Scientist: The target is a bacterial S-adenosylmethionine tRNA ribosyltransferase, with this sequence: MNDPRLKLKNAIRTLLDERGDGKTICPSEAARAAAGSDKRGDWEPLMPTVREAAVALAASGEIVITQQGEPVDGRTARGPIRLRRS

The starting binder is a nanobody, numbered sequentially along its chain: QVQLVESGGGLVQAGDSLRLSCAASGLTSSIKNMGWFRQAPGREREFVASINVRFGFDYGTDSVKGRFAISRDNAKNTMYLQMNSLKPEDTAVYYCAAGRNPRDEGDYDYWGQGTQVTVSS

Predicted structure:
């Protein structure tokens, strides 16, 4: 299966599990991990798809998308967001 | 010690399929990607495809998109390149590589010896 959204959902899940309950990650951490790269040209193009993956995980109740610790709608929020387990 | 051993090359006709394998051992945590490169006679070696060892995200060059698929069996530490609809211009030595970043040849620190793929018209 070559579905980049599924792969990015799995990356988000894994990174949150490793980070621990109540902790957050930012979307760029998932993009860098999925790309296997810290080079901006490799990971930055994944950022829209990471956001789509995060929105899907939030819609299923698996994660919460936050700004300054408060739940937000990941489709409409502006500015930096954080991801955590529900 | 990182070791990469390719297999599966051969002589096939245009339109045929072929699957290359790369058995890996000794991969370290600094290795984030495995990839395939190829070198046709008289040409520089070029990137074909790569796969992230941890999450399976892949990249592929435009000329093989839709025809080649890269995959990895984590349990066997083996990477595969499924090559479909082969064309004479796919004729090359195919190299397995492992490295830090997914697309740049210079970031691949470990290389196999290569396997010949020849596609006759």

Colleague: Every structure and every effect on binding here is computed by a predictive model rather than measured.

Scientist: What happens with the replacement Arg103 to Phe, in the binder's CDR3 loop?

Colleague: It comes out behind the starting sequence in the prediction. Arg103 forms a salt bridge with the target's Asp42 and a hydrogen bond to the backbone of its Gly41. Phenylalanine rests against Asp42 but can make neither bond, and the binder's Tyr59 also loses its hydrogen bond to the Asp42 backbone. A nonpolar ring seems a poor exchange for a positive charge beside this acidic residue.

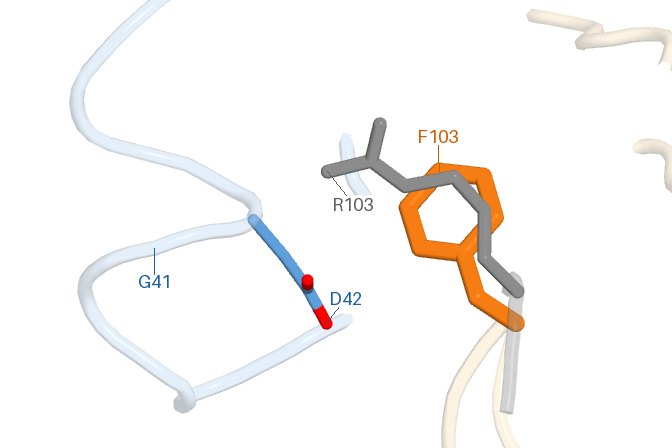
Arg103 to Phe, with the old side chain in gray, the new one in orange, and the target's Gly41 and Asp42 in blue. Dashes in these pictures mark polar contacts in a single prediction; the text goes by what most predictions agree on, which may be fewer bonds.

Scientist: How about Asn52 to Leu, in CDR2?

Colleague: That is predicted to destabilize the complex greatly. Asn52 hydrogen-bonds to the backbone of the target's Ala33, while the leucine variant has no reliable placement on the target. Leucine is similar in size but lacks the amide, so it probably leaves that backbone group without a partner.

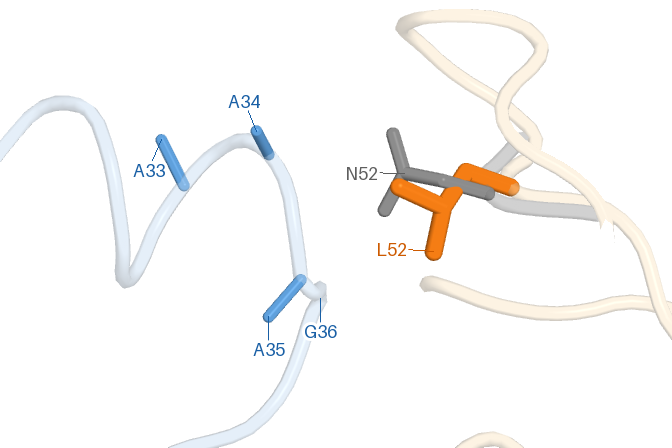
Asn52 to Leu, beside the target's Ala33 through Gly36.

Scientist: And Arg54 to Asn, in the same loop?

Colleague: The replacement is predicted to impair binding. Arginine pairs with Glu18 on a target helix, whereas asparagine finds no lasting contact. Being shorter and neutral, it likely lacks both the reach and the charge this spot calls for.

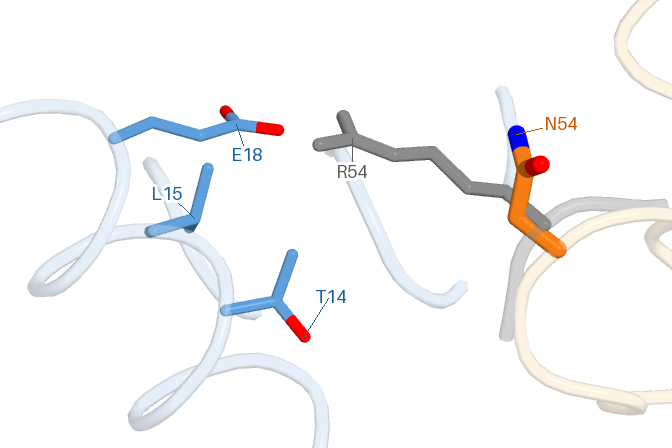
Arg54 to Asn, with the target's Thr14, Leu15 and Glu18.

Scientist: What does Asn33 to Thr do in CDR1?

Colleague: This variant falls behind in the prediction. Asn33 hydrogen-bonds to the backbone of the target's Gly36, and threonine makes no consistent contact. Threonine is polar too, but its hydroxyl sits closer to the main chain and may not span the gap.

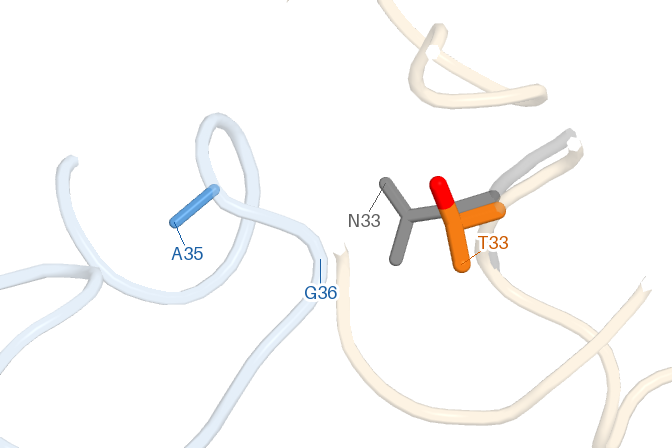
Asn33 to Thr, near the target's Ala35 and Gly36.

Scientist: What about Phe57 to Met, in CDR2?

Colleague: It is predicted to improve binding, so Met57 joins the parent sequence, the running best on which variants are built and judged. Phenylalanine lies against the target's Pro4, Ala34 and Leu46. Methionine keeps those contacts and also reaches Lys7 and Leu8. Its flexible, nonpolar chain may follow this largely hydrophobic surface more closely than a rigid ring can.

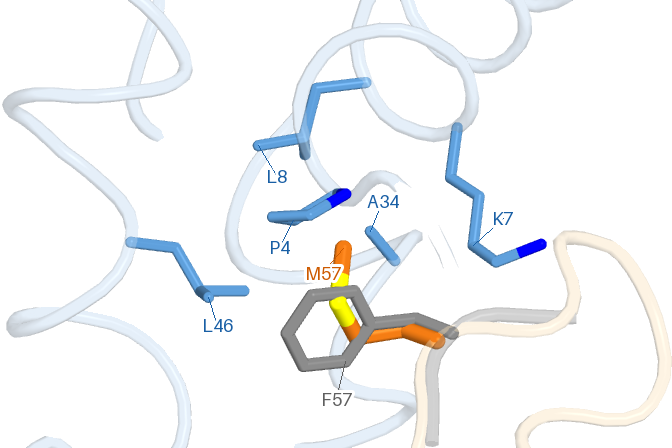
Phe57 to Met, among the target's Pro4, Lys7, Leu8, Ala34 and Leu46.

Scientist: How does Phe55 to Tyr fare, also in CDR2?

Colleague: In the prediction it comes out behind the parent sequence. Both rings sit against the target's Ala11, Thr14, Ala33 and Ala34, so the contacts don't explain the difference. Possibly the added hydroxyl is costly to bury on this mostly nonpolar helical patch.

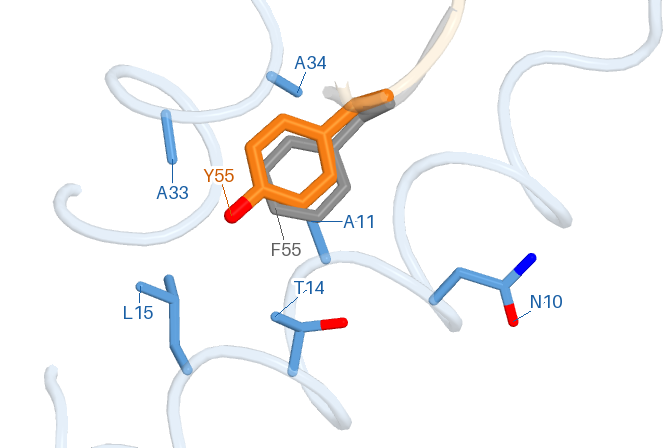
Phe55 to Tyr, with the target's Ala11, Thr14, Leu15, Ala33 and Ala34.

Scientist: And Phe55 to Leu?

Colleague: That is predicted to impair binding severely. Where phenylalanine covers the alanine-rich patch, leucine gives no dependable bound arrangement. It is still hydrophobic, which suggests that the ring's size and flat shape matter as well.

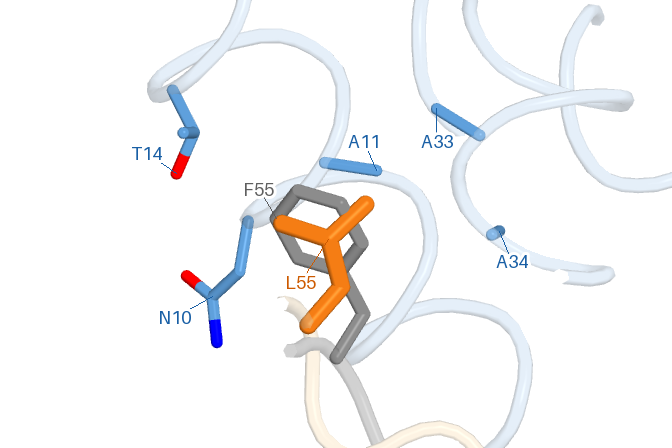
Phe55 to Leu, with the target's Ala11, Thr14, Ala33 and Ala34.

Scientist: What about Phe55 to Ala?

Colleague: It comes out far behind in the prediction, again without a trustworthy pose. The target's side chains in this patch are small, so the binder probably has to supply the bulk, and a methyl group offers very little.

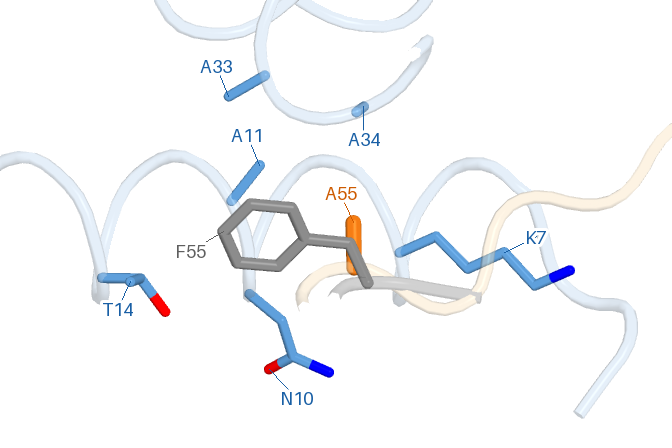
Phe55 to Ala, with the target's Lys7, Ala11, Thr14, Ala33 and Ala34.

Scientist: Over in CDR3, what comes of Arg100 to Tyr?

Colleague: The replacement is predicted to destabilize the complex. Arginine only grazes the target's Gly36, while tyrosine makes a hydrogen bond to its Asp38, so the contacts alone don't account for this. Perhaps the positive charge is useful at a distance, near a target stretch carrying Asp38 and Asp42.

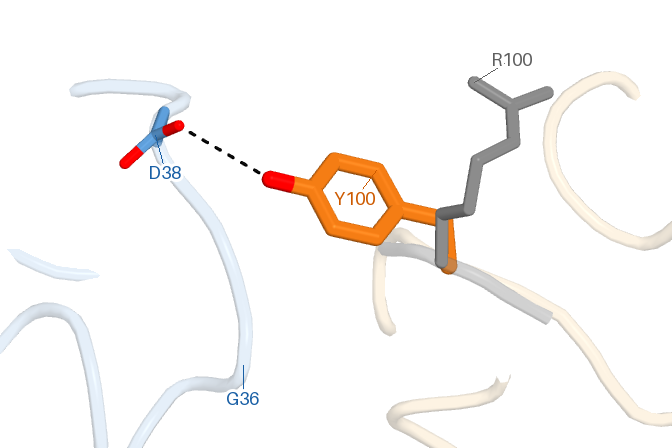
Arg100 to Tyr, near the target's Gly36 and Asp38.

Scientist: How about Asp58 to Glu, in CDR2?

Colleague: This variant comes out ahead in the prediction, and Glu58 is carried forward with Met57. In the parent sequence, Asp58 hydrogen-bonds to the target's Asn2 but lacks the salt bridge to Lys7 seen in the starting complex. Glutamate keeps the hydrogen bond, rests against Asn2 and restores the bridge. Its extra methylene plausibly puts the same charge within better reach. Elsewhere, the binder's Asn33 gains a hydrogen bond to the target's Ala35 backbone, and the binder's Asn101 settles against the target's Ser37.

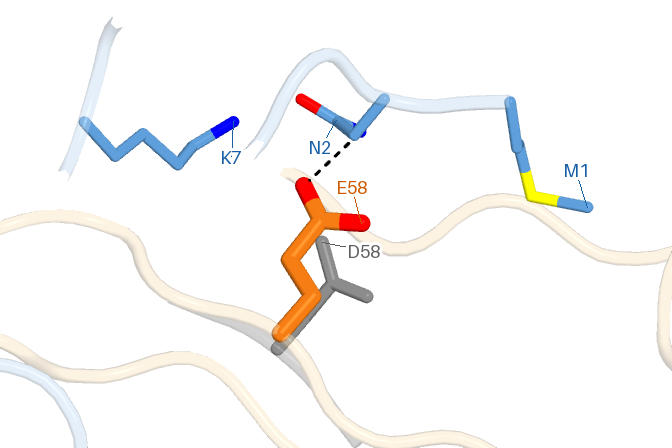
Asp58 to Glu, with the target's Met1, Asn2 and Lys7.

Scientist: And Gly56 to Glu, in that same loop?

Colleague: It is predicted to destabilize the complex greatly. Gly56 makes only light contact with the target's Lys7, and the variant cannot be placed with confidence. A nearby lysine might seem to invite a glutamate, but there may be no room for a side chain, or the loop may need backbone angles that glycine adopts most easily.

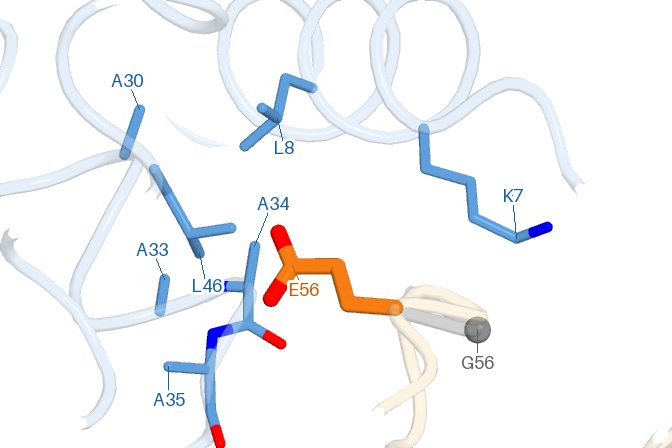
Gly56 to Glu, laid onto the parent sequence's pose, with the target's Lys7, Leu8, Ala30, Ala34 and Leu46.

Scientist: What does Pro102 to Leu do in CDR3?

Colleague: It is predicted to stabilize the complex, and Leu102 enters the parent sequence. Proline touches the target's Ser37 and Asp42, while leucine touches only Asp42. The binder's Phe55, Met57 and Tyr59 also lose contact with the target's Ala34, Leu46 and Ala35, respectively. These losses don't explain the gain, though removing proline's backbone constraint might let the loop sit more comfortably.

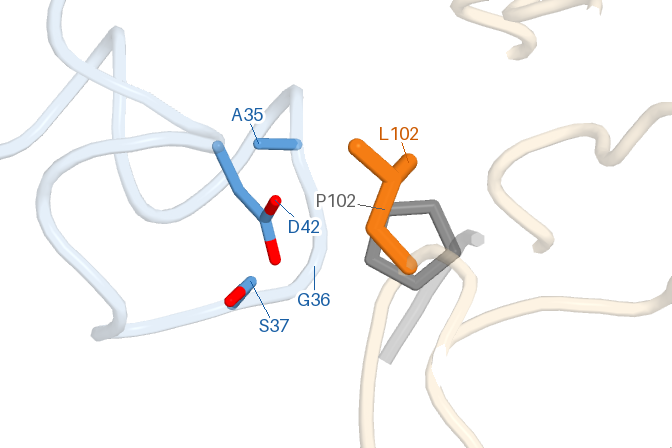
Pro102 to Leu, beside the target's Ala35, Gly36, Ser37 and Asp42.

Scientist: What happens with Asn33 to His, in CDR1?

Colleague: The prediction puts it far behind the parent sequence. Histidine keeps the hydrogen bonds to the backbone of the target's Ala35 and Gly36, and the binder's Phe55, Met57 and Glu58 even gain contacts. However, the binder's Asn52 loses its hydrogen bonds to the target's Ala33 and Ala34 backbone, along with its packing against Ala34. The bulkier ring may preserve its own bonds at that neighbor's expense.

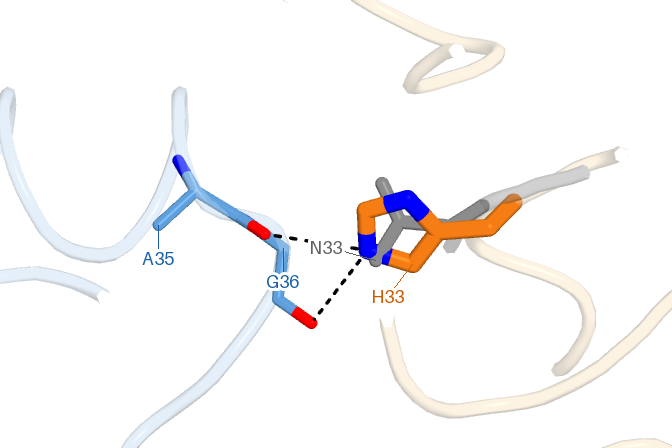
Asn33 to His, near the target's Ala35 and Gly36.

Scientist: How does Arg100 to Ala fare, in CDR3?

Colleague: It is predicted to impair binding. Arginine brushes the target's Gly36, alanine brushes Gly36 and Ser37, and the binder's Met57 regains the target's Leu46, none of which explains the result. Since tyrosine also falls behind here, arginine may contribute through its charge or by supporting the loop's shape.

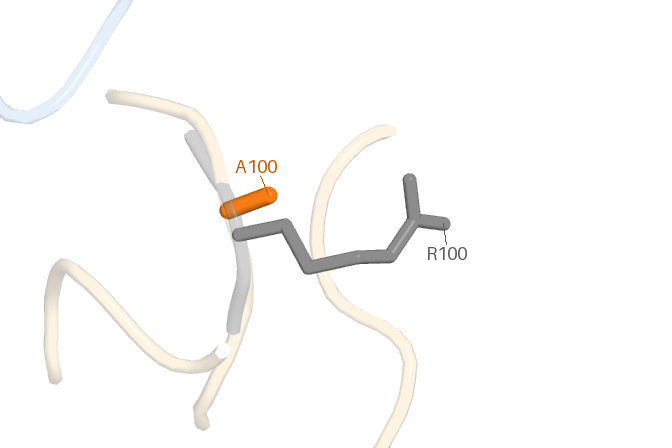
Arg100 to Ala, with no target residue close enough to be drawn.

Scientist: What about Phe55 to Ala in CDR2, now that Glu58 and Leu102 are present?

Colleague: Once more it is predicted to destabilize the complex greatly. Phenylalanine here covers the target's Ala11, Thr14 and Ala33, and with alanine no convincing pose emerges. The gains elsewhere apparently cannot make up for the missing ring.

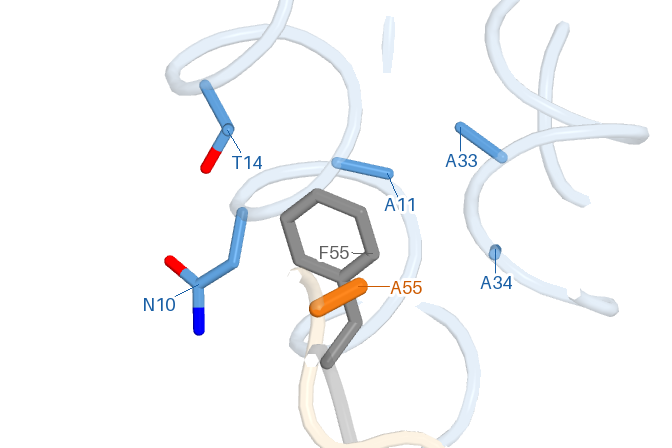
Phe55 to Ala, with the target's Asn10, Ala11, Thr14, Ala33 and Ala34.

Scientist: And Asn101 to Tyr, in CDR3?

Colleague: That variant comes out far behind in the prediction. Asparagine both touches and hydrogen-bonds to Ser37 in a target loop. Tyrosine lies against Ser37 and Lys39 but loses the bond, suggesting that a compact, well-placed polar group is worth more here than added surface.

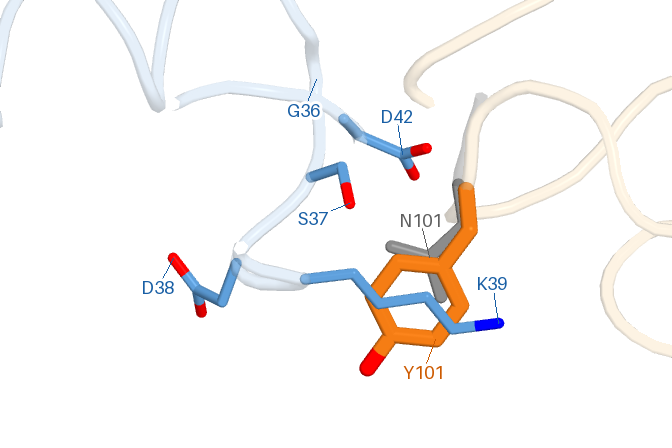
Asn101 to Tyr, with the target's Gly36 through Lys39 and Asp42.

Scientist: Which design is best overall?

Colleague: The one combining Phe57 to Met, Asp58 to Glu and Pro102 to Leu. It comes out far ahead of the start in the prediction, with a confidently modelled interface.

Its sequence is: QVQLVESGGGLVQAGDSLRLSCAASGLTSSIKNMGWFRQAPGREREFVASINVRFGMEYGTDSVKGRFAISRDNAKNTMYLQMNSLKPEDTAVYYCAAGRNLRDEGDYDYWGQGTQVTVSS

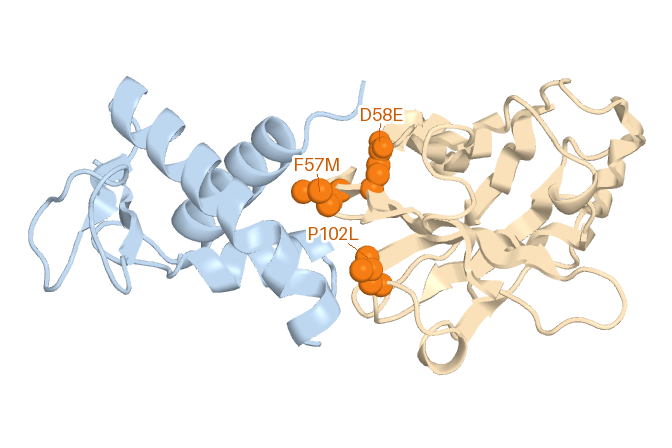
The whole final complex, with the target in pale blue, the binder in pale orange, and the binder's Met57, Glu58 and Leu102 side chains as orange spheres.

Scientist: So what does this target want from a binder?

Colleague: The predictions favor a nonpolar center in CDR2, with Phe55's ring on the target's Ala11, Thr14 and Ala33, and flexible Met57 against its Pro4, Leu8 and Ala34. Beside that, they favor compact amides, the binder's Asn33, Asn52 and Asn101, hydrogen-bonding along the target from Ala33 to Ser37. Complementary charges complete the interface: the binder's Arg54 meets the target's Glu18, Glu58 meets Lys7, Arg103 meets Asp42, and Asp104 and Asp107, neither of them varied, meet Lys39. In CDR3, leucine is preferred to proline at 102 and arginine is worth keeping at 100, for reasons the contacts leave open.

The predictions argue against shrinking or hydroxylating the binder's Phe55, putting glutamate in place of Gly56, giving up the arginine salt bridges, or trading those asparagines for side chains that lose a hydrogen bond or disturb a neighbor's.